Client: The target is bacterial ribose 5-phosphate isomerase B.

Target sequence: MTASTPETPAATAARPDGGSLLVAADHAGVELKRAVIDHLRQRGVDVRDLGPHDETSVDYPDYAHTLAGALHQGEAGRGVLICGTGVGMAMSANRWPGVRAVNCSDVYTCKMARLHNDANLLTLGARVVGLGLALELVDTFLDQPFEGGRHQRRVGKIDRAD

Starting minibinder: GEEEVEELEERLSGVVVIPEKDDLYTVNIQKEKDVKFTEEELLMVALSALEKRAGKFEDPEGVIKEILEIEQKDPNMIRIRIRLKKKEEEEQ

Co-folded model of the target and the binder:
């Protein structure tokens, strides 16, 4: 069946994030960030660029905490963070309750992180992925809905109750 | 007022509040490097961001216990660290 590609009610209706997609990087990721933002805006995605805007050296945790803090506060529903490898961005962002950051270098992992883990923050390594893969990862991250069901209960255990 | 703060916020890339311990807050203000703000403007933005979290302040100057830091971390980020008075102190 080549049924149309209709959006499911969960995928098109009031998505939990509802708002702008947040994007930030460190200096190693600025060029890829610009390309990702251009791509997303051409798709009609409302993107807010948290910076930086040139390659002057910055500390990646400052940007990861700024973006993840916004997700934690409910100011936005999803984000993308880019540094040299994406690893430190994910480590820093995952310190925030409700933030589920995933560092992806392949489409299958990104797809499953959305489908089963309700990942809300994608991190990319500008030294790890080429432009074509980065754009495909971002598209997968935005387009793949969370499956819910049994996965909702498991996701609820990710944050530690203190 | 609110219109003035909204105009300031339109010139920003974003404002993020990070709650700390003991009523201390870190407010990260994200901007383009050529955008300049006075210290007063930065505090207006920070207080507006805190109001979205805590409810409107009747006396914005009166809720501040201490401003610990206003620092440009890099050309695109200003960090403000501010401690608010406890509710009991505020009601006096």
């Amino acid at each position: 069946m080549t049924a149309s590609t209709p959006e499911t009610p969960a995928a098109t209706a009031a998505r939990p994030d509802g708002g702008s997609l947040l994007v930030a990087a460190d200096h190693a990721g600025v060029e890829l960030k610009r390309a990702v933002i251009d791509h997303l805006r051409q798709r009609g995605v409302d993107v807010r660029d948290l910076g930086p805007h040139d390659e002057t050296s910055v500390d990646y945790p400052d940007y990861a905490h700024t973006l993840a803090g916004a997700l934690h506060q409910g100011e936005a529903g999803r984000g993308v963070l880019i540094c040299g490898t994406g690893v430190g961005m994910a480590m820093s962002a995952n310190r925030w309750p409700g933030v589920r950051a995933v560092n992806c270098s392949d489409v299958y992992t990104c797809k499953m992180a959305r489908l089963h883990n309700d990942a809300n923050l994608l991190t990319l390594g500008a030294r790890v992925v080429g432009l074509g893969l980065a754009l495909e990862l971002v598209d997968t991250f935005l387009d793949q809905p969370f499956e819910g069901g049994r996965h909702q209960r498991r996701v609820g255990k990710i944050d530690r109750a203190d | 007022g609110e219109e003035e703060v909204e105009e300031l916020e339109e010139r920003l890339s974003g404002v993020v509040v990070i709650p700390e311990k003991d009523d201390l807050y870190t407010v990260n203000i994200q901007k383009e490097k050529d955008v300049k703000f006075t210290e007063e403007e930065l505090l207006m933005v920070a207080l507006s961001a805190l109001e979205k979290r805590a409810g409107k302040f009747e006396d914005p100057e009166g809720v501040i216990k201490e401003i610990l830091e206003i620092e440009q971390k890099d050309p695109n980020m200003i960090r403000i660290r501010i401690r608010l008075k406890k509710k009991e102190e505020e009601e006096q």

Consultant: The structures and outcomes I describe are computed predictions, plausible but not confirmed by measurement.

Client: The first round makes the binder substitutions Q30V and G62A. Q30, on strand 2, hydrogen-bonds to the backbone of target L50 and rests against L50 and T66. G62, in a loop, has no stable target contact. How well does this variant bind?

Consultant: Probably better than before, so it becomes the working design. V30 keeps only the packing against target L50, while binder S13 gains a hydrogen bond to target H53 and binder P75 meets target T56. Nonpolar valine may suit the leucine, but A62, though still out of contact, could also contribute.

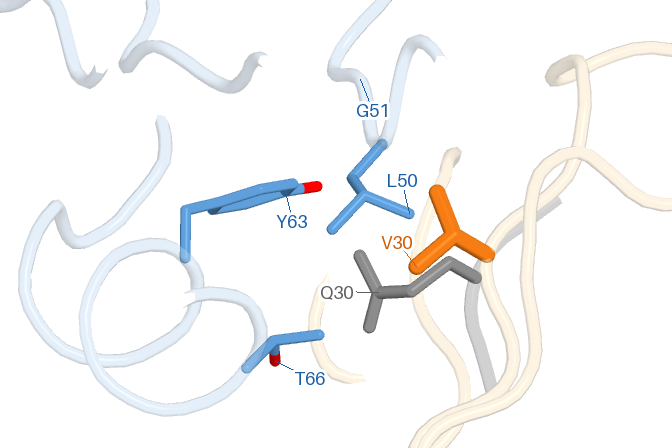
Q30V beside target L50, G51, Y63 and T66, with the old side chain gray, the new one orange and target residues blue. In every panel, a dashed line is a polar contact in that particular model; some don't hold up in repeat predictions, and the text doesn't count them.

Client: Next come S13K and Q72P. S13, on strand 1, makes a backbone hydrogen bond to target R48 and also bonds to H53. Q72, on strand 3, makes no lasting contact. Is this a stronger binder?

Consultant: No, it is predicted to be far weaker, and we discard it. No reliable bound arrangement emerges, so contacts cannot explain why. Lysine may fit poorly, or proline may distort the strand.

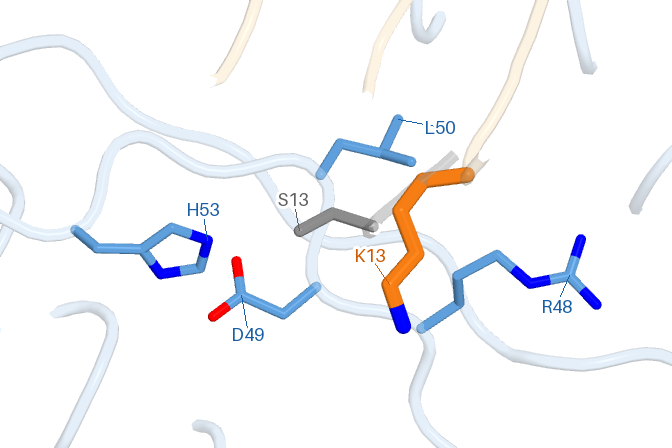
S13K beside target R48, D49, L50 and H53.

Client: S13I alone replaces that same serine facing target R48 and H53. Keep, cut, or indifferent?

Consultant: Cut; predicted binding worsens. Again the binder cannot be placed with confidence. Perhaps the current arrangement depends on serine's small size or its hydroxyl.

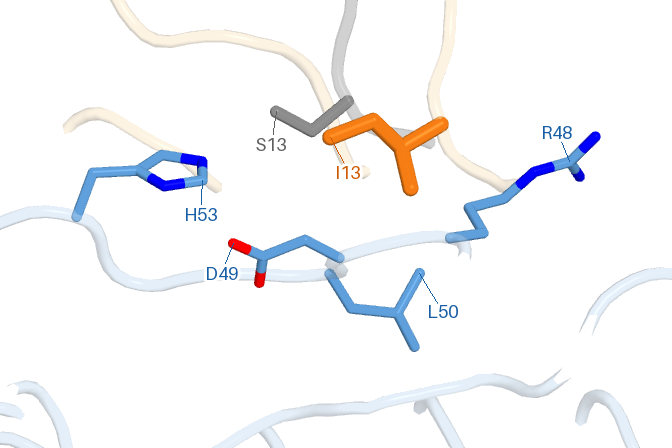
S13I beside target R48, D49, L50 and H53.

Client: G14I replaces a strand 1 glycine that only grazes target R48 and L50. Does it retain, exceed, or fall short of the working design's binding?

Consultant: It is predicted to exceed it, and carries forward. I14 lies against target A70 and E75, and the binder shifts. Its V15 gains a backbone hydrogen bond to target Q73, while its S13, E32 and K33 lose links to target H53 and D54. Isoleucine probably fills space that glycine leaves empty, and may also stiffen the strand.

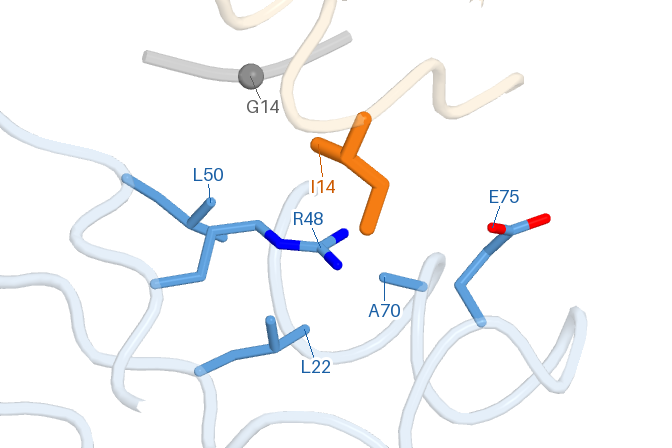
G14I among target L22, R48, L50, A70 and E75.

Client: Farther along strand 1, V17 lightly brushes target Q73 and W96. After V17Q, how well does the design bind?

Consultant: Probably far less well, so valine stays. There is no trustworthy placement from which to read new contacts. Valine favors strands and may support the binder's own fold.

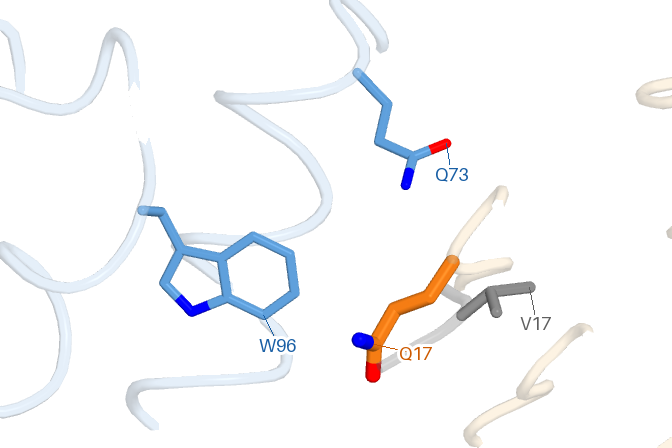
V17Q near target Q73 and W96.

Client: Now S13I returns, together with D74S. S13 touches target R48 and makes a backbone hydrogen bond to it. D74, on strand 3, hydrogen-bonds to target Y63. Is this variant stronger?

Consultant: Yes, it is predicted to be stronger, and both substitutions stay. I13 rests on target R48. S74 keeps the bond to target Y63 and nestles against V58 and Y63. Binder N76 trades its hydrogen bond to target H53 for bonds to Y63 and the L50 backbone. The smaller, neutral serine may let that loop settle, and the shift after G14I may make room for I13, but neither substitution can take the credit alone.

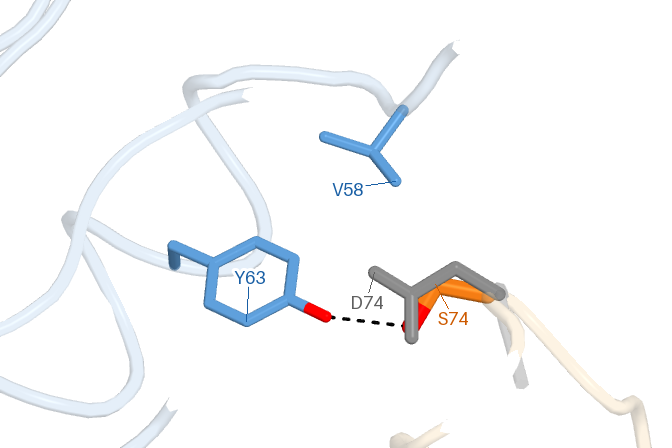
D74S beside target V58 and Y63, with the old binder laid onto the new pose.

Client: Give me a call on V30P with R79Q. V30 touches target L50, and R79, on strand 4, forms a salt bridge with target D62.

Consultant: Indifferent; predicted binding is flat, and the working design stands. P30 touches target L50 and T66, while Q79 loses contact. A gain and a loss may cancel, or both may matter little.

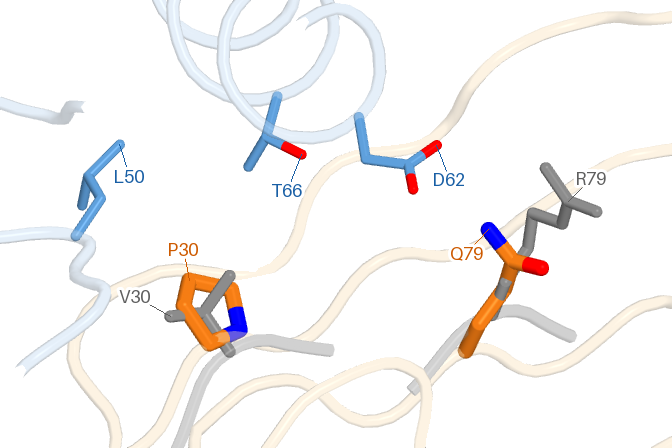
V30P and R79Q with target L50, D62 and T66.

Client: A49, on helix 2, has no regular target contact. Does A49K retain, exceed, or fall short of the working design's binding?

Consultant: It is expected to fall short, so we drop it. K49 does form a salt bridge with target E75. That pairing may not repay the cost of confining a long side chain and stripping water from its charge.

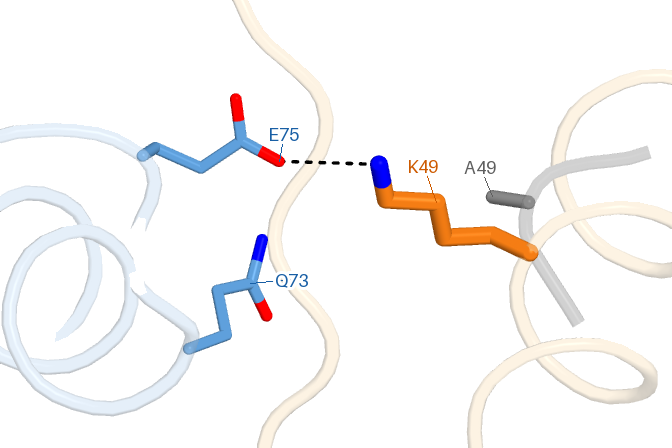
A49K near target Q73 and E75.

Client: The binder's loop residue N76 hydrogen-bonds to target Y63 and the L50 backbone. How is binding after N76S?

Consultant: Probably weaker than before, so asparagine stays. S76 only skims target Y63 and the loop from L50 to H53. Serine seems too short to span the gap that asparagine's amide bridges.

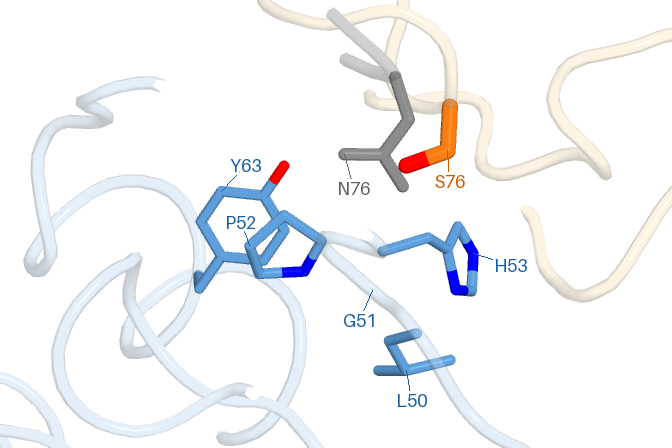
N76S among target L50, G51, P52, H53 and Y63.

Client: I14G removes the side chain that now lies against target L50 and E75. Is that a stronger binder?

Consultant: No, it is modelled as far weaker, and I14 remains. G14 makes no stable contact, and a new salt bridge from binder R53 to target E75 does not compensate. This supports the idea that position 14 needs nonpolar bulk.

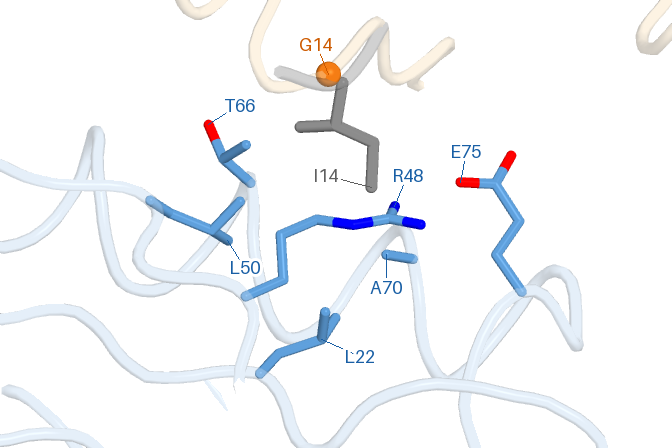
I14G among target L22, R48, L50, T66, A70 and E75.

Client: K73, on strand 3, is in only marginal contact with target D62. Keep, cut, or indifferent on K73L?

Consultant: Keep; predicted binding improves. L73 settles against target D62, although binder R79 loses its salt bridge there. Close packing may be worth more here than a loosely held charge.

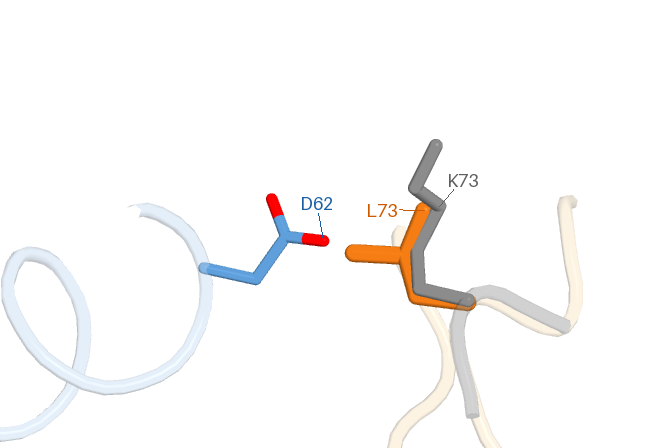
K73L beside target D62.

Client: A49K comes up again on this new working design, where A49 still lacks a target partner. Does it retain, exceed, or fall short?

Consultant: Its computed binding falls short, so alanine stays. The salt bridge to target E75 reappears, and the contacts alone do not explain the loss.

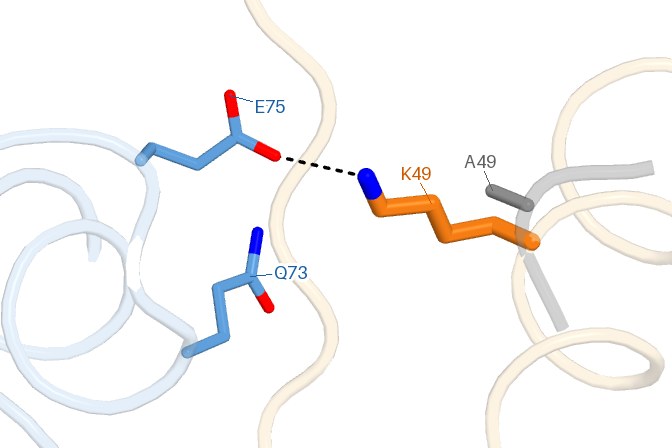
A49K beside target Q73 and E75.

Client: This round pairs A49K with E32D. A49 is still out of contact, and the binder's loop residue E32 just reaches target H53. How well does it bind?

Consultant: Probably less well, and neither is kept. K49 again pairs with target E75, D32 makes no stable contact, and binder K33 loses its salt bridge to target D54. A49K alone is already unfavorable, so the effect of E32D is unclear.

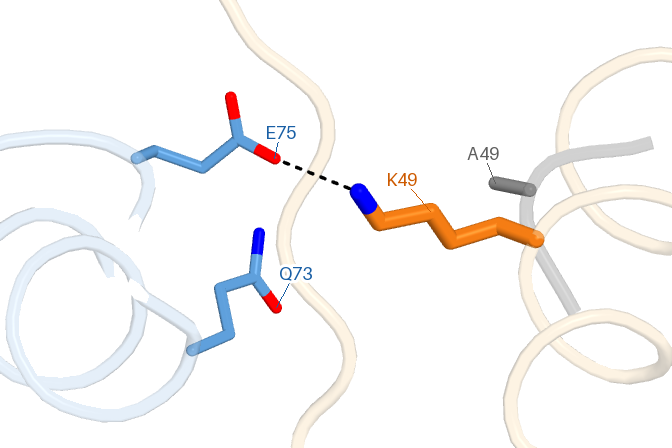
A49K with target Q73 and E75.

Client: L73R replaces the leucine resting on target D62. Is this variant stronger?

Consultant: No, it is predicted to bind about as well, so L73 stays. R73 still lies against target D62 and adds salt bridges to D59 and D62. Leucine and arginine share packing that lysine lacks, which suggests that it matters more than charge.

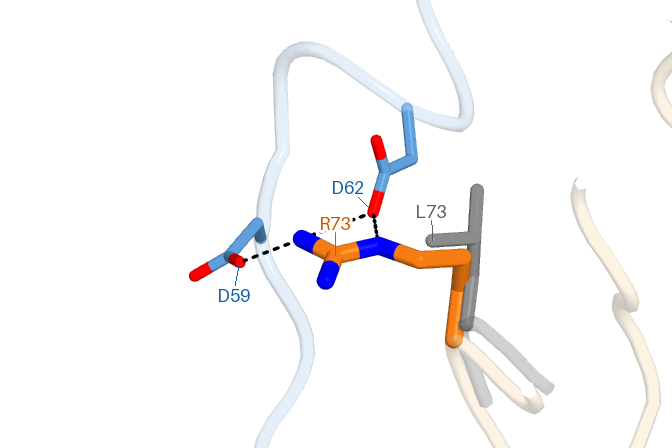
L73R beside target D59 and D62.

Client: What is your call on V16L with S74D? V16, on strand 1, sits against T66, G69 and A70 of a target helix. S74 touches and hydrogen-bonds to target Y63.

Consultant: Cut; predicted binding worsens greatly. L16 keeps target T66 and G69 but loses A70. D74 keeps only the hydrogen bond, and binder N76 loses its bonds to target L50 and Y63. Leucine may be too large for the helix surface, or aspartate may unsettle the loop, but this round cannot separate them.

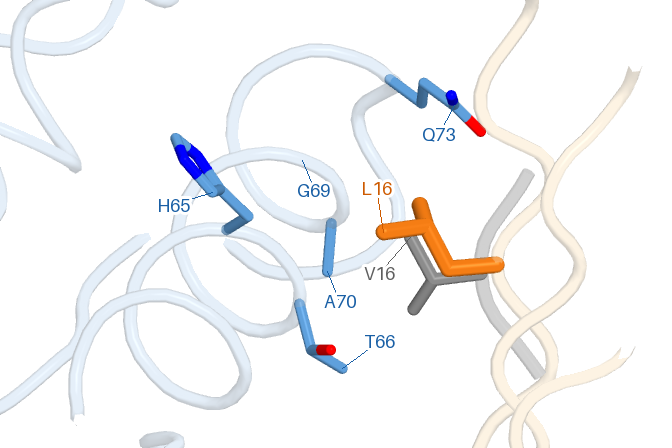
V16L among target H65, T66, G69, A70 and Q73.

Client: Which design comes out best overall?

Consultant: The working design with S13I, G14I, Q30V, G62A, K73L and D74S. It is predicted to bind far better than the start, with a confidently modelled interface.

Final sequence: GEEEVEELEERLIIVVVIPEKDDLYTVNIVKEKDVKFTEEELLMVALSALEKRAGKFEDPEAVIKEILEIEQLSPNMIRIRIRLKKKEEEEQ

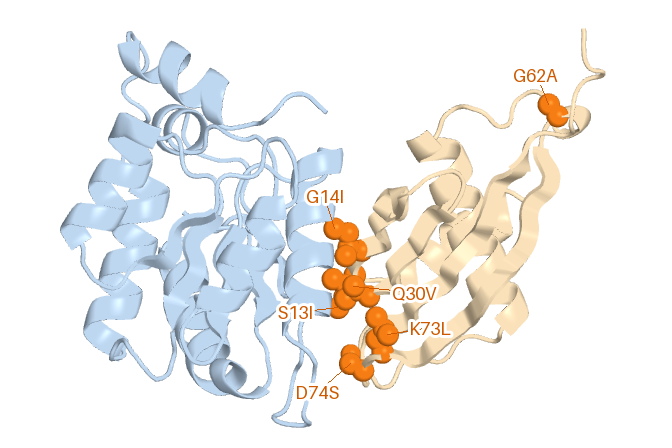
The final complex, with the target pale blue, the binder pale orange and side chains that differ from the start as orange spheres.

Client: What does this target want from a binder?

Consultant: The predictions favor nonpolar, branched side chains along strand 1. Binder I13 lies on target R48, I14 on E75, V16 on T66, G69 and A70, and I18 on H65 and W96. Binder V15 and V17 add backbone hydrogen bonds to target Q73. The evidence is clearest for isoleucine at 14 and valine at 17.

They also favor compact polar residues around target Y63, namely binder S74 and especially N76, which reaches the target's L50 backbone too. Nearby, binder V30 covers target L50, binder N28 bonds to target T66, and binder M77 lies across target D62, Y63 and T66. Position 73 does best with a side chain that packs against target D62, whether leucine or arginine.

In the binder, the predictions argue against glycine at 14, glutamine at 17, serine at 76 and lysine at 49, despite that lysine's salt bridge. S13K with Q72P and V16L with S74D are unfavorable as pairs, and isoleucine at 13 is supported only alongside I14 and S74.